The target was the large ribosomal subunit protein uL24 from Pseudomonadota.

Target sequence: MKRIKSGDEVIVIAGKSKGHIGKVLRVIDDAVVVEGGNLIKKHIKPNPQKPENKGGIIAREAPLHVSNVAHYNPVTKKADKVGFKYLESNGVSKKVRYYKSNNEIIDRI

Starting nanobody, numbered sequentially along the chain: QVQLVESGGGLVQAGGSLRLSCAASGRISSILAIGWFRQAPGKERDIVAAIRWSTGLPYYADSVKGRFTISRDNAKNTVYLQMNSLKPEDTAVYYCNANRPSRSGSGYENSWGQGTQVTVSS

Folding the sequences together gives this model.
Amino acid sequence: MKRIKSGDEVIVIAGKSKGHIGKVLRVIDDAVVVEGGNLIKKHIKPNPQKPENKGGIIAREAPLHVSNVAHYNPVTKKADKVGFKYLESNGVSKKVRYYKSNNEIIDRI
Amino acid sequence: QVQLVESGGGLVQAGGSLRLSCAASGRISSILAIGWFRQAPGKERDIVAAIRWSTGLPYYADSVKGRFTISRDNAKNTVYLQMNSLKPEDTAVYYCNANRPSRSGSGYENSWGQGTQVTVSS
């Protein structure tokens, strides 16, 4: 079970984007893309097939190594570590993630 | 959207007790947690204790475990912080905070109370 999944709230703990809090958009091997994090300029060429698309410079989230992000606990407003535990329901054991600081289950809703 | 009114601060001798109250009103149905943060002069505002709204599970900072108790009165939408065995290091402005998820994606919305001063004399 991966520590960080798409949709998780994370805080960047190292690098240029240190301190940024955002949602994980996707996970790529040992890297994550965080909404609004690690922005880089991307030059978009004009597309003659789409005249409305004139190109330009846009900002895009670039991947961050997973070691540079931590889970963000909104209750404590701090980076937090996650643990894994099993919950029993109707005879079925499910592995879930939880914030170690307050034992809150991460899998919300 | 969420209004928070703190009360119960004051001056107390070391070893004494105080009880803080935080009454919540307004759009409280989506609250994730209500808690207490404190800020001493020249220091960052830091968490003291919080209670998860849906489960009633409390959190305590290590510095207050065993001395402080957070509780909730659901009928009054009020959260209490019972502070026992107070130390001069507990002197700070105590702020109530309500936290709820942002509607539009990642992120969280916070409401803060006005703060109540707690002063513990040696």
């Amino acid at each position: 079970m991966k520590r960080i999944k798409s949709g998780d709230e994370v805080i960047v703990i190292a690098g240029k984007s240190k301190g940024h809090i955002g949602k994980v958009l996707r996970v790529i091997d040992d890297a994550v893309v965080v909404e609004g994090g690690n922005l880089i300029k991307k030059h978009i060429k004009p597309n003659p097939q789409k005249p409305e698309n004139k190109g330009g410079i846009i900002a895009r989230e670039a991947p961050l190594h997973v070691s540079n992000v931590a889970h963000y606990n909104p209750v404590t407003k701090k980076a937090d570590k996650v643990g894994f535990k099993y919950l029993e329901s109707n005879g079925v054991s499910k592995k879930v993630r939880y914030y170690k600081s307050n034992n809150e289950i991460i899998d919300r809703i | 959207q969420v209004q928070l009114v703190e009360s119960g601060g004051g001056l107390v001798q070391a070893g004494g007790s105080l009880r803080l109250s935080c009454a919540a009103s307004g759009r409280i149905s989506s609250i994730l947690a209500i808690g207490w943060f404190r800020q001493a002069p020249g220091k960052e505002r830091d968490i003291v204790a919080a209670i998860r709204w849906s489960t009633g599970l409390p959190y305590y900072a290590d510095s207050v475990k065993g001395r402080f108790t957070i509780s909730r009165d659901n009928a009054k939408n009020t959260v209490y912080l019972q502070m026992n065995s107070l130390k001069p290091e507990d002197t700070a402005v105590y702020y109530c905070n309500a936290n709820r998820p942002s509607r539009s994606g990642s992120g969280y919305e916070n409401s803060w109370g006005q703060g109540t001063q707690v002063t513990v004399s040696s």

Every structure here was a computer model, and every verdict on binding was a prediction rather than a measurement.

The first mutant changed the nanobody from A to I at position 33 in CDR1, and from N to E at position 99 and N to T at position 110 in CDR3. The starting design had no reliable placement on the target, so the old residues had no known contacts. Predicted binding was weaker. The mutant could not be placed either, leaving no structural explanation.

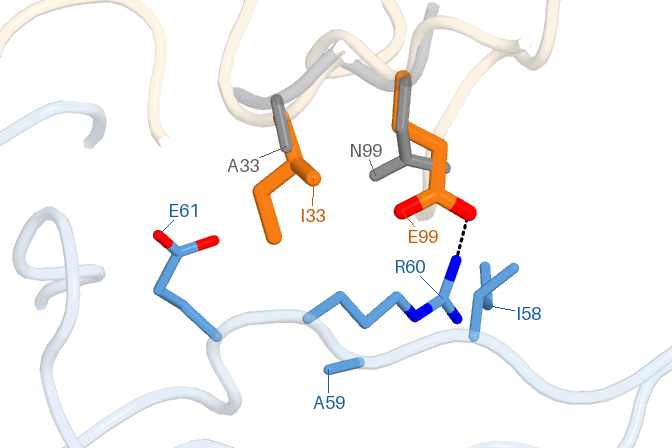
Nanobody N99E and A33I near target I58, A59, R60 and E61, with the old binder overlaid on the new pose (old side chains gray, new ones orange, target residues blue). Dashes in these pictures mark polar contacts in a single prediction; the text counts only contacts that most of the models share.

Again from the start came G to H at position 107 and Y to M at position 108, both CDR3 residues without established partners. This was a poorer predicted binder. Its orientation remained uncertain, and the starting design stayed the running best.

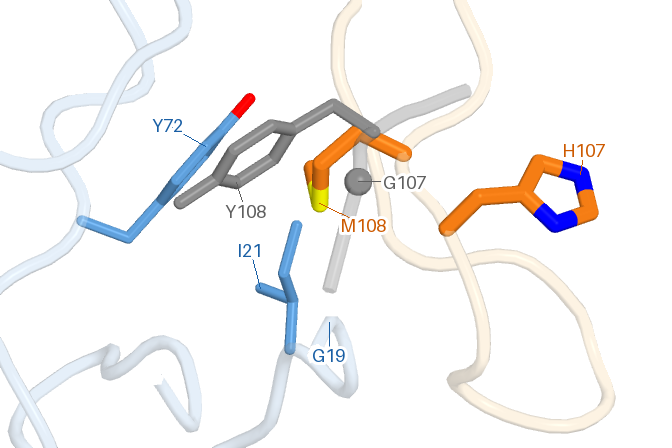
Nanobody Y108M and G107H near target G19, I21 and Y72, with the old binder overlaid on the new pose.

The next mutant carried N to H at position 99 and N to D at position 110, where neither asparagine had a defined contact. Predicted affinity was much higher, and this became the running best. A credible complex appeared, with H99 hydrogen-bonding to target Y72 and lying against target P74 and K77, while D110 formed a salt bridge with that same lysine. A polar ring beside a negative charge plausibly suited this patch, though the two contributions could not be separated.

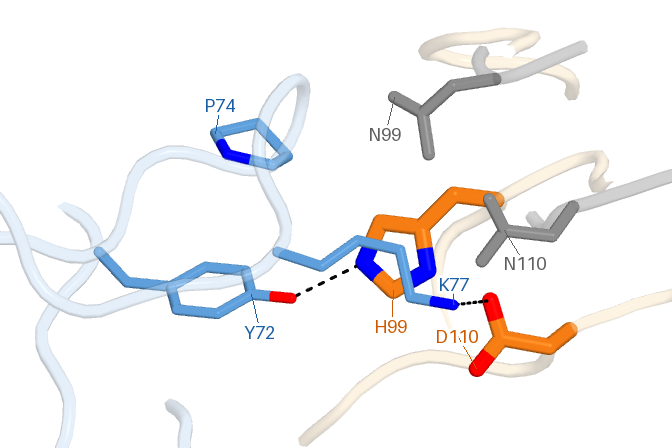
Nanobody N99H and N110D with target Y72, P74 and K77.

L to I at position 32 was then paired with Y to Q at position 108. In CDR1, L32 had only grazed target P74, whereas Y108 had hydrogen-bonded to target E9 and nestled among I21, Y72 and P74. The modelled interaction got much weaker, and no dependable pose remained. Losing the tyrosine was the likelier cause, since glutamine can hydrogen-bond but has no broad ring to cover nonpolar neighbours.

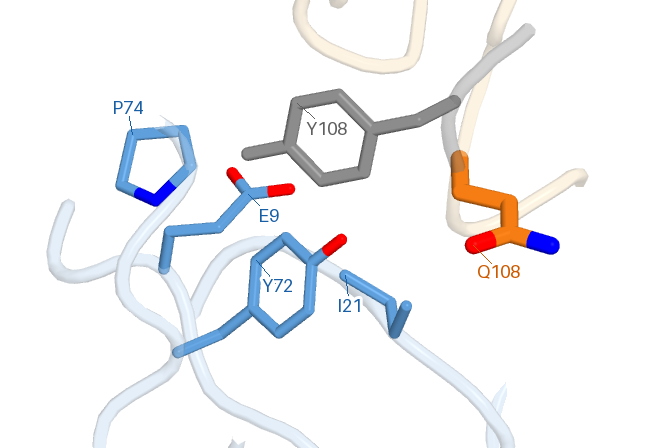
Nanobody Y108Q with target E9, I21, Y72 and P74.

Another mutant combined L to K at position 57 in CDR2 with G to P at position 105 in CDR3. L57 had rested against target E104, and G105 had brushed target E35. Predicted binding was far weaker, with no convincing arrangement of the complex. A lysine near a glutamate might have looked attractive, but it replaced a nonpolar contact, and the proline may have restricted the CDR3 backbone.

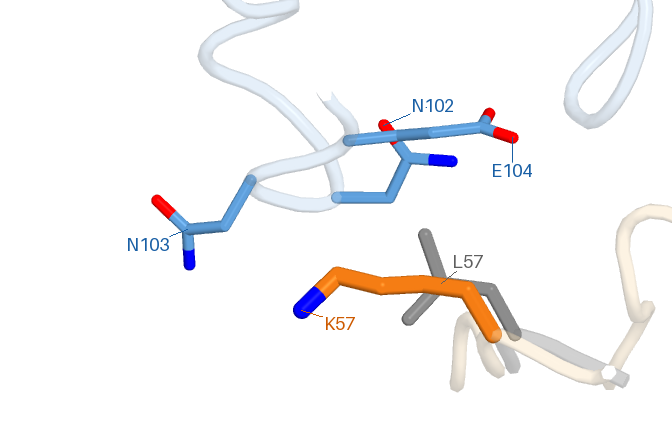
Nanobody L57K with target N102, N103 and E104.

Y to Q at position 59 came with H to P at position 99. Y59, in CDR2, had covered target T76, S101 and N102, and H99 had engaged target Y72, P74 and K77. The result was a poorer predicted binder. Q59 hydrogen-bonded to target N102 but left the other two residues, and P99 lost the bond to Y72 and only skimmed P74 and K77. Nanobody A50 and R52 also came off target V75. New contacts, including a salt bridge from nanobody D46 to target K78, apparently did not make up for the two rings.

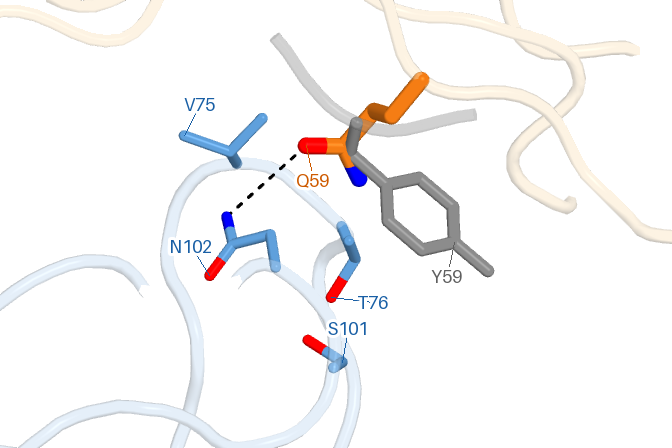
Nanobody Y59Q with target V75, T76, S101 and N102.

Three CDR3 substitutions followed: H to K at position 99, S to Q at position 106 and D to W at position 110. H99 and D110 had both contacted target K77, while S106 had lightly touched target H20, I21, E35 and G36. Predicted affinity was much lower, and the nanobody no longer had a well-defined position. Removing the acid and adding a positive charge beside the target's lysine probably turned attraction into repulsion.

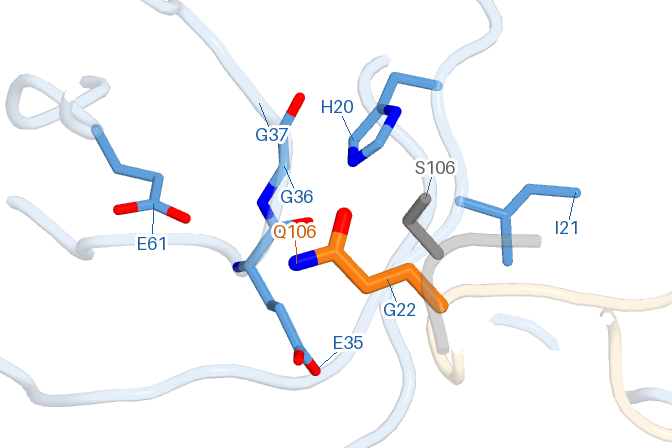
Nanobody S106Q with target H20, I21, G22, E35, G36, G37 and E61, the mutant overlaid on the earlier pose.

L to K at position 57 was tried again, now with H to N at position 99. These replaced the leucine against target E104 and the histidine bonded to target Y72. The modelled interaction got far weaker, with no trustworthy pose. D110 was still present, so it could not hold this mutant in place. Asparagine may have been too small to stand in for the ring, but K57 was also under suspicion, having appeared in both this setback and the earlier one.

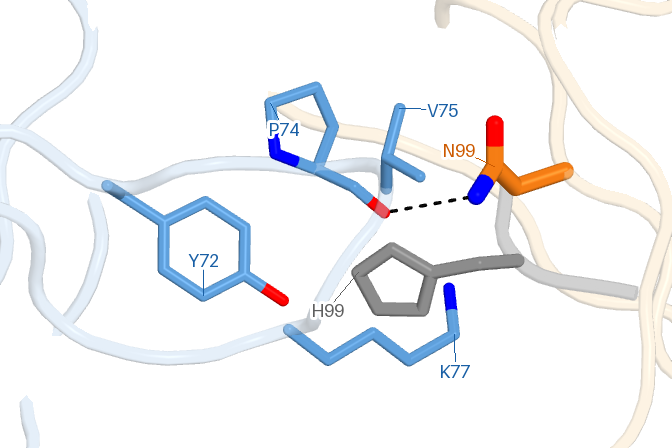
Nanobody H99N with target Y72, P74, V75 and K77.

The same two residues, with the same partners, were next changed from L to V at position 57 and H to Y at position 99. Predicted binding was stronger, and this mutant became the running best. V57 stayed against target E104, where nanobody R52 now also made close contact. Y99 kept the hydrogen bond to target Y72 and the contacts with P74 and K77, and additionally leaned on Y72 itself. The larger ring probably filled the site better, although the valine may have contributed.

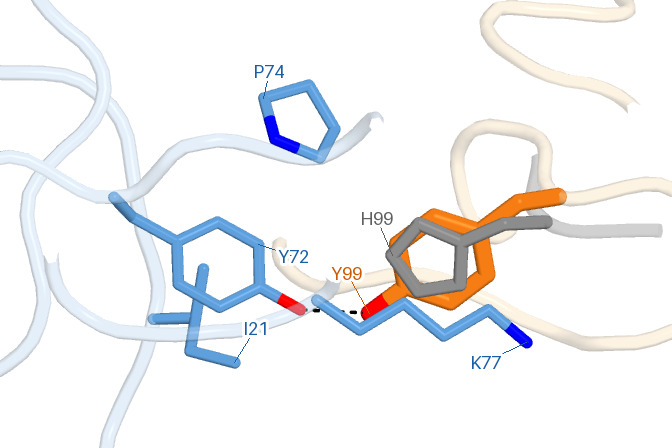
Nanobody H99Y with target I21, Y72, P74 and K77.

The next mutant had L to V at position 32 and I to M at position 34 in CDR1, plus T to S at position 55 in CDR2. L32 had been at the fringe of target P74 and T55 at the fringe of target E104, while I34 had no persistent partner. It was a much better predicted binder and took over as the running best. V32 now sat firmly against P74, as did nanobody R52, whereas M34 stayed off the target and S55 remained peripheral. The shorter valine may have let the loops close around the proline, but these modest changes did not fully explain so large a gain.

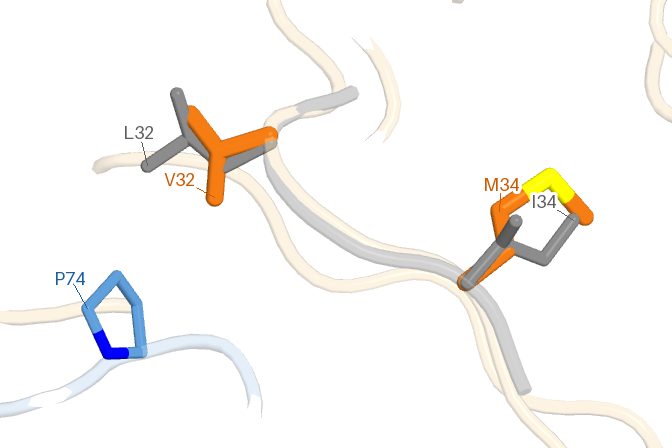
Nanobody L32V and I34M with target P74.

A to D at position 33 was combined with G to V at position 107. A33 had lain against target V75, and G107 had made a main-chain hydrogen bond with the backbone of target I21. Predicted affinity was far lower, and the complex could not be modelled reliably. Aspartate would have pressed a charge against a hydrophobic side chain, while the branched valine could have crowded the backbone pairing.

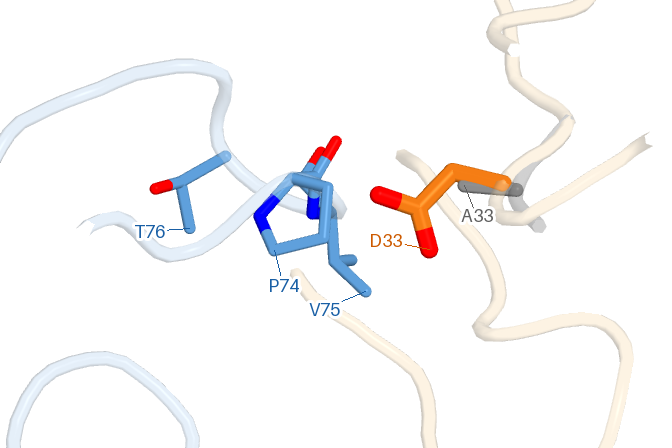
Nanobody A33D with target P74, V75 and T76, the mutant overlaid on the earlier pose.

In CDR2, R to W at position 52 came with P to N at position 58. R52 had stretched across target P74 and V75 and formed a salt bridge with E104, while P58 had just reached target N102. The modelled interaction got much weaker, leaving no settled pose. Tryptophan offered nonpolar surface but presumably could not replace arginine's flexible stem and charged tip. Removing the proline may also have loosened the loop.

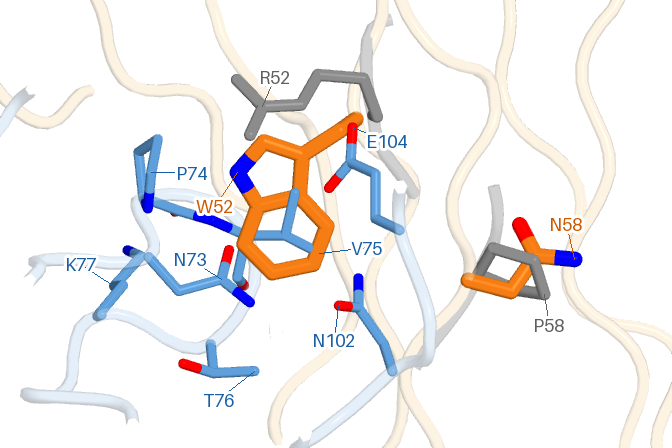
Nanobody R52W and P58N with target N73, P74, V75, T76, K77, N102 and E104, the mutant overlaid on the earlier pose.

Y to L at position 99 and G to Y at position 107 replaced the ring bonded to target Y72 and the glycine paired with target I21. Predicted binding was much weaker. The nanobody shifted, with L99 against target P74 and V75 and Y107 finding no lasting partner. Its framework gained contacts with target T76 and K78, but its A50 lost target V75, and its R52 lost both P74 and V75. Giving up the hydrogen bonds to Y72 and I21 probably let it slide.

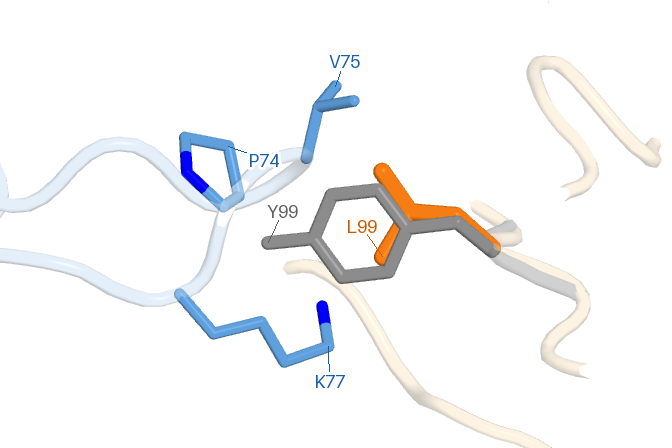
Nanobody Y99L with target P74, V75 and K77, the old binder overlaid on the new pose.

Another CDR2 mutant carried A to T at position 50 and R to M at position 52. Both old residues had touched target V75, and the arginine had also engaged P74 and E104. This was a far poorer predicted binder, without a credible placement. Methionine could mimic the arginine's stem but not its charge, and threonine may have been too bulky beside V75.

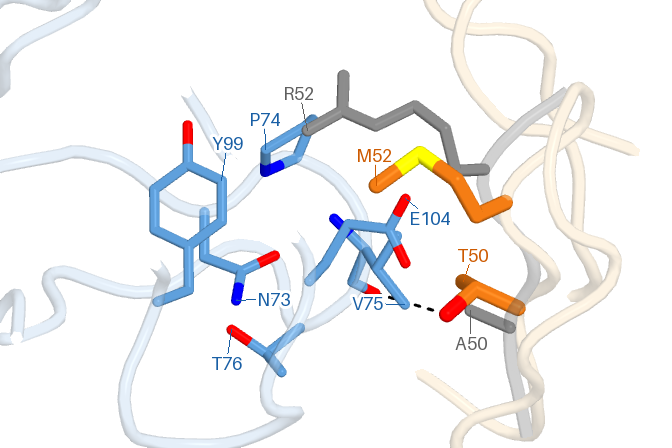
Nanobody R52M and A50T with target N73, P74, V75, T76, Y99 and E104.

R to S at position 52, V to I at position 57 and Y to A at position 59 were made together. R52 had spanned target P74, V75 and E104, V57 had met E104, and Y59 had covered T76 and N102. Predicted affinity was lower, though a defined complex survived. Nanobody S52 and S55 both hydrogen-bonded to target E104, I57 touched N102 and E104, and A59 made only glancing contacts. Keeping polar partners for the glutamate may explain why this mutant fared less badly than those with tryptophan or methionine at 52.

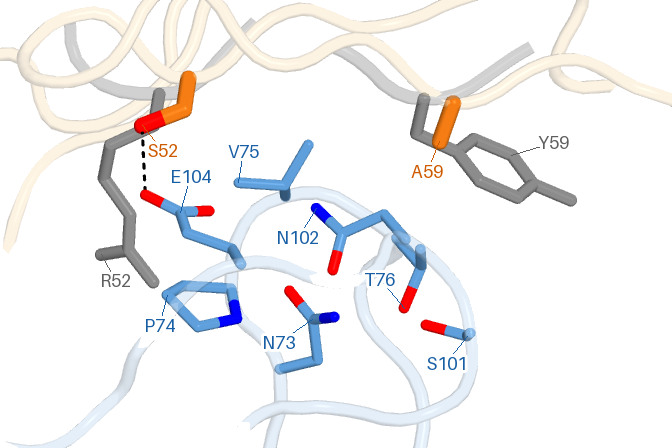
Nanobody R52S and Y59A with target N73, P74, V75, T76, S101, N102 and E104.

Y to F at position 99 was paired with G to H at position 107, removing the hydroxyl from the ring that met target Y72, P74 and K77, and adding bulk beside target I21. The modelled interaction got much weaker. F99 still lay against Y72 and P74 but lost the hydrogen bond and the K77 contact. H107 only brushed target H20 and I21, without the backbone bond, and nanobody Y108 came away from Y72 and P74. The damage therefore could not be assigned to the missing hydroxyl alone.

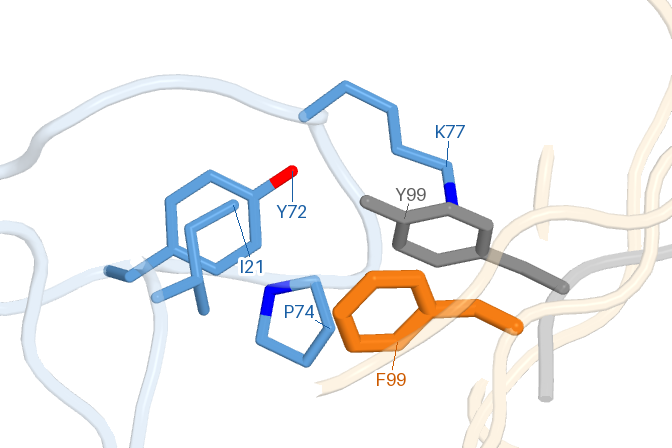
Nanobody Y99F with target I21, Y72, P74 and K77.

The best design overall carried V32, M34, S55, V57, Y99 and D110. It was a far better predicted binder than the start and had a confidently modelled interface.

Its sequence was: QVQLVESGGGLVQAGGSLRLSCAASGRISSIVAMGWFRQAPGKERDIVAAIRWSSGVPYYADSVKGRFTISRDNAKNTVYLQMNSLKPEDTAVYYCNAYRPSRSGSGYEDSWGQGTQVTVSS

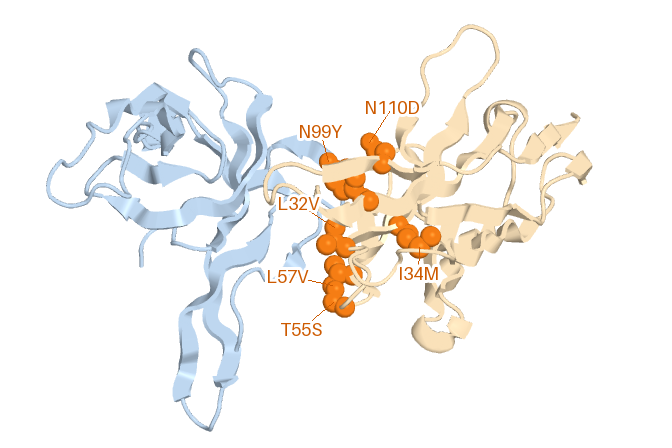
The whole final complex, with the target pale blue, the nanobody pale orange and the side chains that differ from the start as orange spheres.

The predictions favored a binder that surrounded the target's Y72 to K77 segment. In CDR3, that meant a hydrogen-bonding ring at 99, preferably tyrosine, against target Y72 and P74, and an acid at 110 for target K77, which nanobody N97 and F37 also contacted. Glycine at 107 paired with the backbone of target I21, and tyrosine at 108 bonded to target E9 while covering nearby nonpolar surface. In CDR1 and CDR2, the models favored small nonpolar residues at 32, 33 and 50 against target P74 and V75, arginine at 52 and a compact aliphatic residue at 57 beside target E104, and tyrosine at 59 over target T76 and N102.

Because substitutions always came in groups, each preference was an inference. With that caveat, the predictions argued against any side chain at 107, a charge against target V75, lysine at 57 or 99, and removing the interface tyrosines or the salt bridges to target K77 and E104.